# Side-chain edits in a minibinder against a pyridoxamine 5'-phosphate oxidase domain protein

Target sequence: MHLPPELLALLRRPSVCFLATSMPDGSPQLTQTWVDTDGTHVLINSVRSHVKTRNIGRDPRVAVAVSDPDHPARYFQVRGRVVETTTEGAVEHIEQLAQKYLGRPYPWYGGRDEERVLFVIEPQSISGTG

Starting binder sequence: SNKDPKRAKKLYKQLLKAVKKGKPIQVIVRLVRKLVKVADKRILRKVLAVLQKNFPKEVELIDYVQDKIQ

Predicted complex (target, then binder):
């Protein structure tokens, strides 16, 4: 599935993003995250030991909401699947996200030995308004 | 269990003071990391509220604390 141009533009900006994952009992967990794209996938960065990462390891089905912080009604819902969780490039990626969202290097809130992971999300359903 | 309620309350007061004085984010992060080690969920929810109010762009710091409350 191709990402619409308006969604690509939001993913490249410091847009507001929420990620939904499934808890062990099937109930949803929703967390705010930073987001970007490689042009084909939705990319989210997290920590190997975090709840959302364990949720994704058990059930890779996710939903992502991406909205324009200046025009909140301009948002997209993406339902999809995490097709890869990898440490490859994850440190470079969180530094790129920190530059986009904060304008400075990532502060390593959990310490430098924290294991960052990159979620590569394949979109399966996209709805919303550009 | 590393929980220490008296230590956590002291660190929380230090966090509030650091926020009021406009201390650099690195000072805030150091205090939060100490709090995560000793505070129970009640104090961590207060920490979360302080971060969301005063540092709303620090999404990953907020997520770090939220993950410990789960």
């Amino acid at each position: 599935m191709h990402l619409p141009p308006e969604l690509l533009a939001l993913l490249r900006r410091p847009s507001v993003c929420f990620l939904a994952t499934s808890m062990p009992d099937g109930s949803p967990q929703l967390t705010q995250t930073w987001v970007d794209t490689d042009g084909t996938h939705v990319l989210i960065n997290s920590v190997r030991s975090h709840v959302k990462t364990r949720n994704i390891g058990r059930d890779p089905r996710v939903a992502v909401a991406v909205s324009d912080p200046d025009h909140p009604a301009r948002y997209f819902q993406v339902r999809g699947r995490v097709v890869e969780t990898t440490t490859e490039g994850a440190v470079e990626h969180i530094e790129q996200l920190a530059q986009k969202y904060l304008g400075r290097p990532y502060p390593w809130y959990g310490g430098r030995d924290e294991e960052r992971v990159l979620f590569v999300i394949e979109p399966q359903s996209i709805s919303g308004t550009g | 269990s590393n929980k220490d309620p008296k230590r956590a309350k002291k660190l929380y007061k230090q966090l509030l003071k650091a926020v009021k004085k406009g201390k650099p984010i690195q000072v805030i992060v150091r205090l939060v990391r100490k709090l995560v080690k000793v505070a129970d969920k009640r104090i961590l929810r207060k920490v979360l509220a302080v971060l969301q109010k005063n540092f709303p762009k620090e999404v990953e710091l907020i997520d770090y604390v939220q993950d410990k409350i789960q």

The target is a pyridoxamine 5'-phosphate oxidase N-terminal domain-containing protein from the Terrabacteria group. The site comprises a strand and loop at target Q29 to W34, a polar patch at S49 to K52, and a stretch from L102 to G111 that includes the aromatic Y106 and Y109. The 70-residue binder meets it mainly through helix 4, helped by helix 2 and by loop residues.

All structures and binding outcomes here are predictions, with no measured affinities behind them. Each mutant is compared with the parent sequence, the best design so far, and its edits are carried forward only if it ranks higher.

1. V59Y/D63T replaces a valine resting against target Q32, T33 and W34, and an aspartate that forms a salt bridge with target K52. The pair is predicted to weaken binding greatly. The binder can no longer be placed reliably, so there are no new contacts to read. Crowding by tyrosine, loss of the charge pair, or both could be responsible.

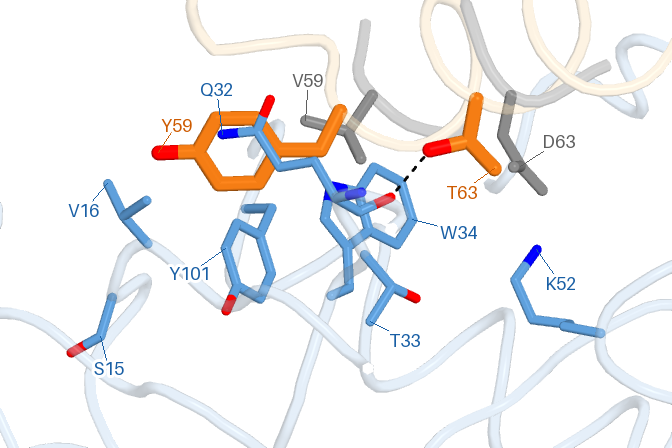
V59Y/D63T near target Q32, T33, W34 and K52, with old side chains gray, new ones orange and target residues blue. In every panel, a dashed line is a polar contact in that particular model; the discussion ignores those that don't recur across predictions.

2. L61F changes a helix 4 leucine that touches target Y109. If this edit is made, the binder is expected to bind better, and the mutant becomes the parent sequence. F61 still meets Y109, and pairing two aromatic rings plausibly improves the fit. Binder R33 also gains target G110 and G111, while binder E60 trades contact with target Y106 for a hydrogen bond to the W34 backbone.

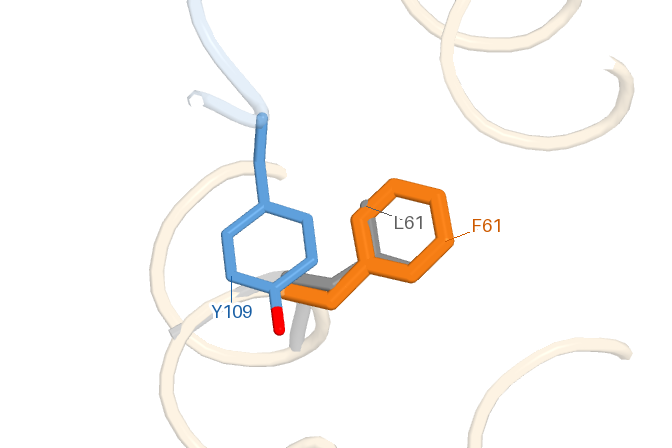
L61F beside target Y109.

3. D63A/D67L replaces two aspartates: D63 pairs with target K52, while D67 touches target H50 and hydrogen-bonds to the V51 backbone. In summary, this is a large predicted setback. A63 has no consistent partner, and L67 keeps only the H50 contact. Nonpolar side chains probably leave this polar patch unsatisfied, though the two effects cannot be separated.

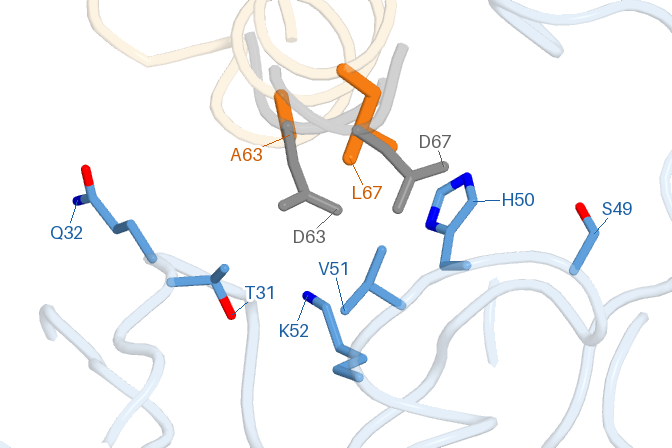
D63A/D67L near target H50, V51 and K52.

4. V29I enlarges a helix 2 residue lying against target Y109. The variant is predicted to bind about as well, so it is not kept. I29 touches the same tyrosine, and its extra carbon seems to add little.

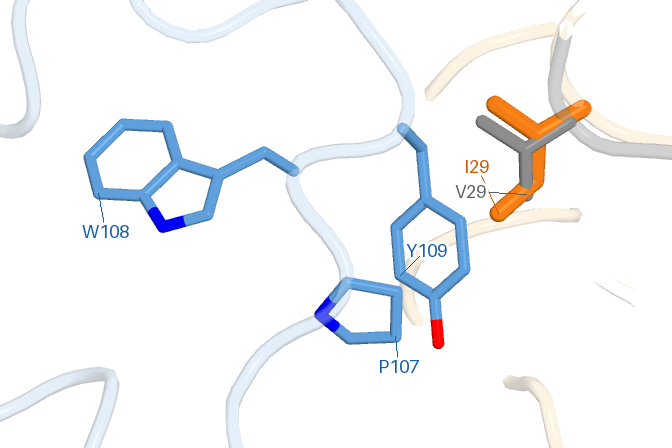
V29I near target P107, W108 and Y109.

5. D67H changes only the aspartate that meets target H50 and V51. The edit weakens predicted binding. Histidine stays against H50 but loses the V51 backbone hydrogen bond, which a small carboxylate is well suited to accept. That loss is a likely cause, although binder E60 also loses its bond to target W34.

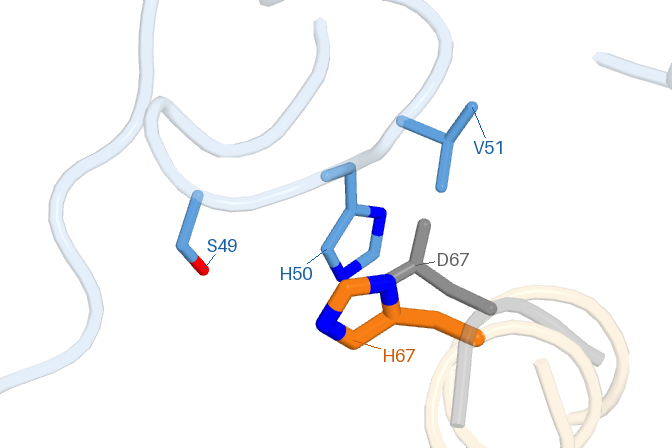
D67H near target S49, H50 and V51.

6. V59Q/E60Y alters the valine on target Q32, T33 and W34, and the glutamate on target W34 and Y109. With these edits, the binder is expected to bind about equally well, and the parent sequence stays. Q59 loses T33 but hydrogen-bonds to W34, while Y60 additionally reaches target T33, N45, I94 and Y106. The wider contact brings no net gain, perhaps because the edits offset each other.

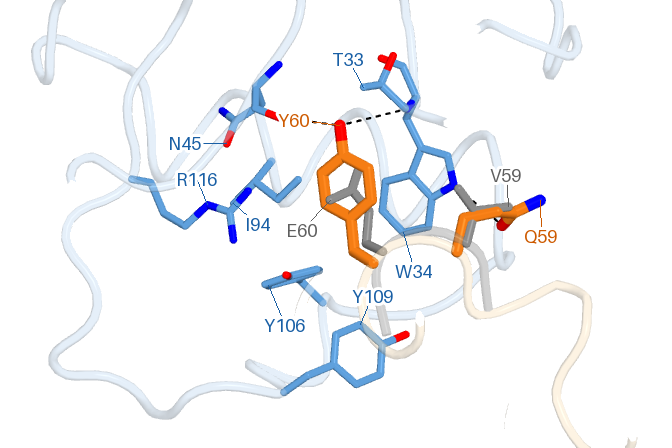
V59Q/E60Y among target T33, W34, N45, I94, Y106 and Y109.

7. R33Y/E58V removes an arginine lying along target Y109 to G111, and a glutamate that pairs with target R104 and hydrogen-bonds to Y109. The computed result is a large setback. No dependable model of the complex emerges. Losing polar side chains around the target's Y109 loop may be the reason, but neither edit can be singled out.

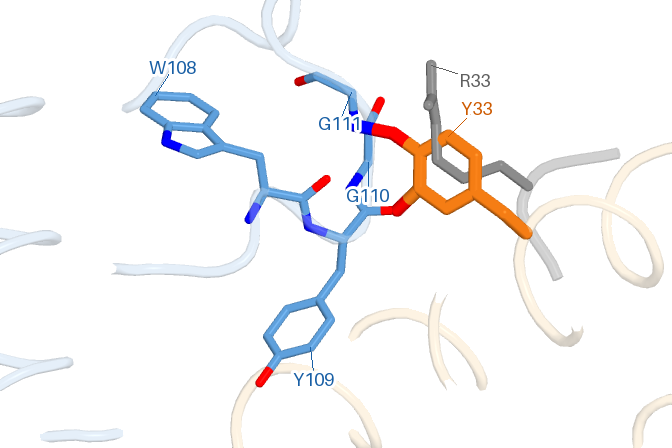
R33Y near target W108, Y109, G110 and G111.

8. F61R/D63E replaces the ring on target Y109 and lengthens the acid paired with target K52. This variant is predicted to bind worse. E63 keeps the salt bridge and adds target T31, and R61 still touches Y109, but binder E60 loses its bond to the target W34 backbone. Arginine may fit less well than a ring, or the longer acid may shift the helix.

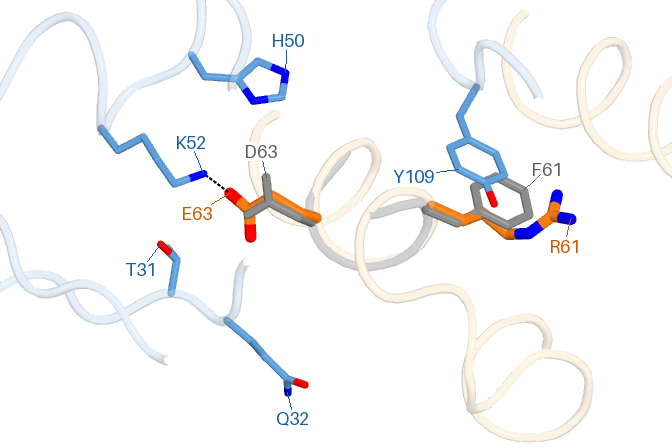
F61R/D63E near target T31, K52 and Y109.

9. L48V/E58N changes a helix 3 leucine with no lasting target contact, and the glutamate that engages target R104 and Y109. The pair strengthens predicted binding, and both edits enter the parent sequence. N58 gives up the salt bridge but keeps the Y109 hydrogen bond and now also packs against that residue. A short, neutral amide may fit more snugly here, though V48, still without a target partner, could help through the binder's own packing.

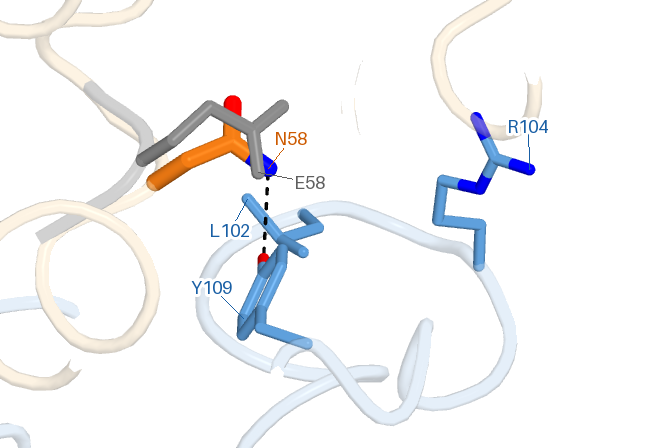
E58N near target L102, R104 and Y109.

10. I25R changes a helix 2 isoleucine that only grazes target R104. If it is made, the binder is expected to bind worse. R25 puts a positive charge close to R104, and repulsion probably outweighs new hydrogen bonds from binder R33 to the backbone of target W108 and Y109.

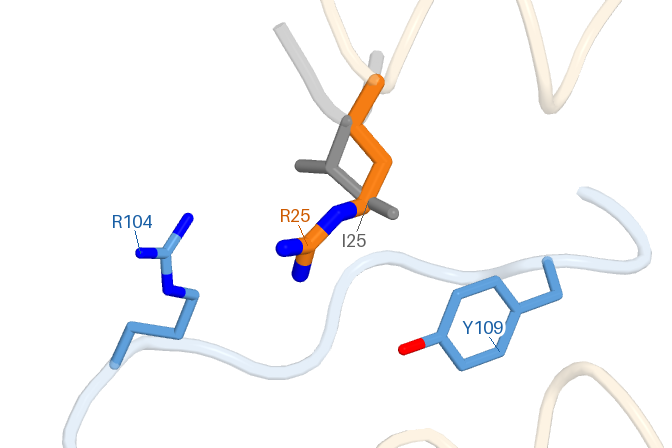
I25R near target R104 and Y109.

11. R33T/Q70M replaces the arginine on target Y109 and G110, and the terminal glutamine that brushes target Q29 and V51. Overall, this is a predicted setback. The new threonine hydrogen-bonds to the Y109 backbone but lacks arginine's packing, while M70 settles against Q29 and V51. Reduced coverage of the loop is a plausible cause, although neither edit is tested alone.

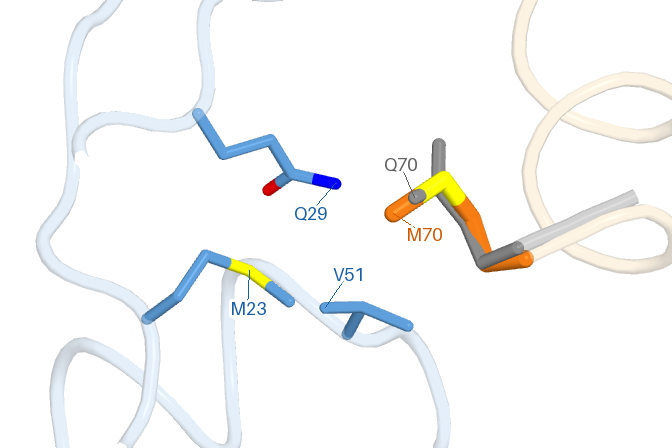
Q70M near target M23, Q29 and V51.

12. V59D/D67I changes the valine on target Q32 to W34 and the aspartate at target H50 and V51. The variant is predicted to bind far worse, and its position on the target is uncertain. Chemistry suggests two costs: D59 may bury a charge, and the I67 side chain cannot accept a hydrogen bond.

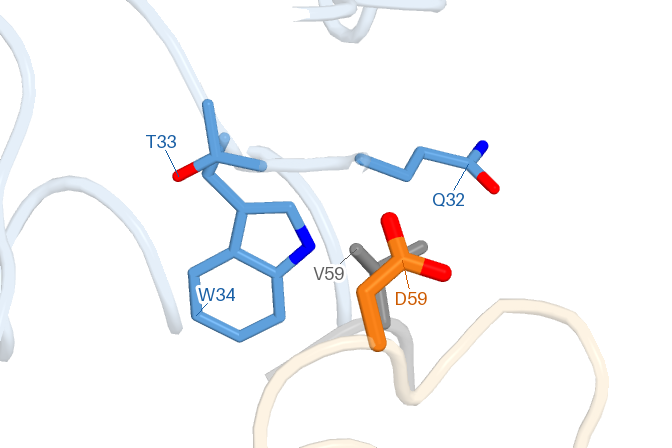
V59D near target Q32, T33 and W34.

13. E60S/F61Y edits a glutamate that now touches target W34, Y106 and Y109 and pairs with R116, along with the phenylalanine on Y109. The edits sharply weaken modelled binding. S60 touches W34 and hydrogen-bonds to Y106, but loses Y109, the salt bridge and the W34 backbone bond. Y61 stays on Y109. Serine may underfill this aromatic pocket, and the added hydroxyl of Y61 may carry its own cost.

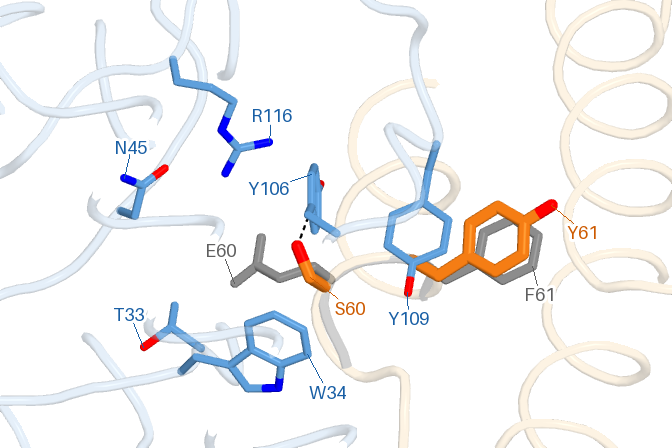
E60S/F61Y among target W34, Y106, Y109 and R116.

14. V59P changes only the valine against target Q32, T33 and W34. With proline there, the binder is expected to bind worse. P59 loses target T33, and binder E60 loses its bond to the W34 backbone. The ring probably follows this surface less closely than branched valine does.

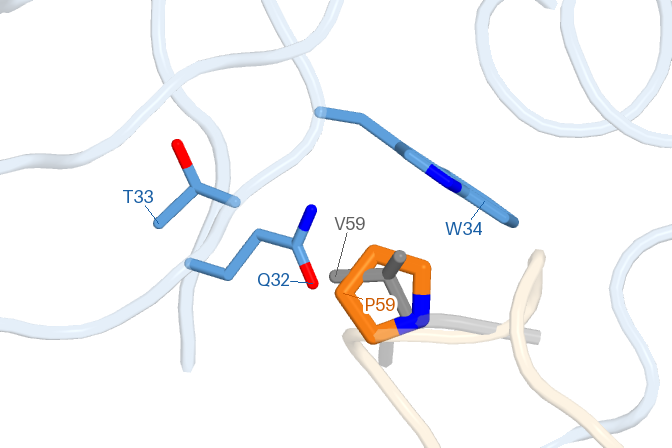
V59P near target Q32, T33 and W34.

15. F61I/D67N replaces the ring on target Y109 and the aspartate at target H50 and V51. The prediction is a large setback. Both new residues keep the old contacts, so these do not explain the drop. Elsewhere, binder R33 loses target G110 and binder E60 loses its bond to target W34, suggesting that the ring, the charge or both help to seat the binder.

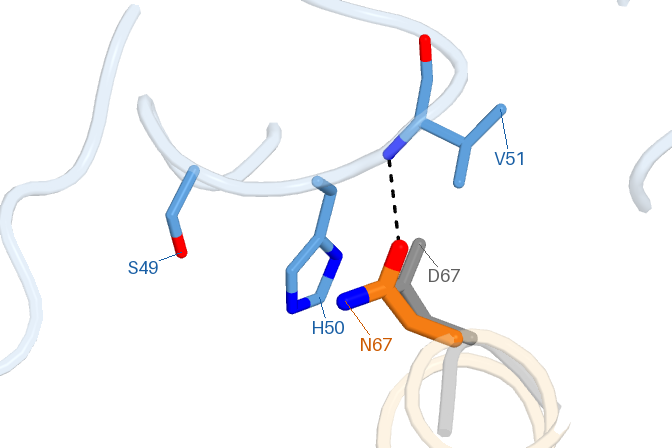
D67N near target S49, H50 and V51.

16. V29I/E60P changes the valine on target Y109 and the glutamate that engages target W34, Y106, Y109 and R116. The variant is predicted to bind better, and both edits are kept. I29 stays on Y109, while P60 retains the aromatic contacts without the salt bridge or backbone hydrogen bond. Because V29I alone is neutral in an earlier parent sequence, proline is the likelier contributor. Its nonpolar ring may suit the pocket and stiffen the start of helix 4.

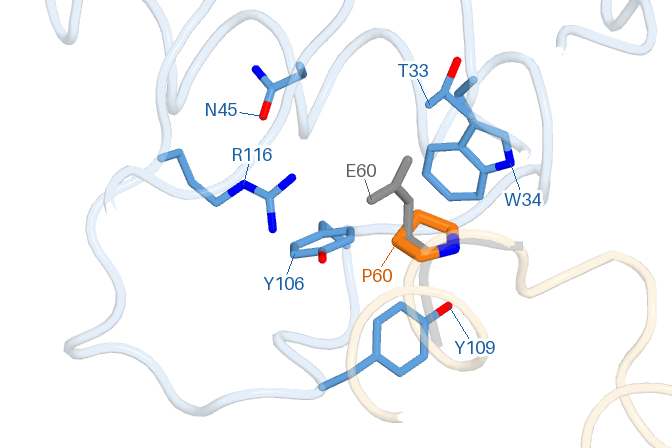
E60P among target W34, Y106, Y109 and R116.

The best design is mutant 16, which carries V29I/L48V/E58N/E60P/L61F. It is predicted to bind far better than the start, with a confidently modelled interface.

Final binder sequence: SNKDPKRAKKLYKQLLKAVKKGKPIQVIIRLVRKLVKVADKRILRKVVAVLQKNFPKNVPFIDYVQDKIQ

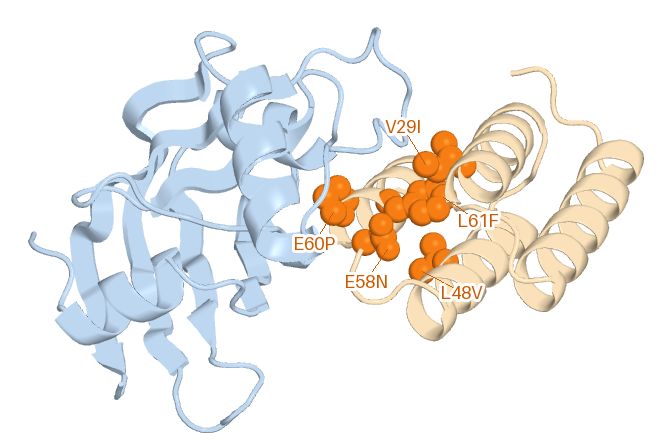
The final complex, with the target pale blue, the binder pale orange and side chains that differ from the start as orange spheres.

The predictions favor a binder that surrounds target Y109, using phenylalanine at 61, arginine at 33, valine or isoleucine at 29, and a hydrogen-bonding residue such as asparagine at 58. Binder Y64, never varied, rests on neighboring target G110. Valine at 59 suits target Q32 to W34, and position 60 appears to need packing against target W34, Y106 and Y109 more than it needs charge. At the polar patch, the favored residues are aspartates at 63, for target K52, and at 67, for target H50 and the V51 backbone.

The predictions disfavor a positive charge near target R104, proline at binder position 59 and histidine at 67. On the less certain evidence of paired edits, they also argue against tyrosine or aspartate at 59, serine at 60, replacing binder R33 or F61, and removing the charge at 63 or 67.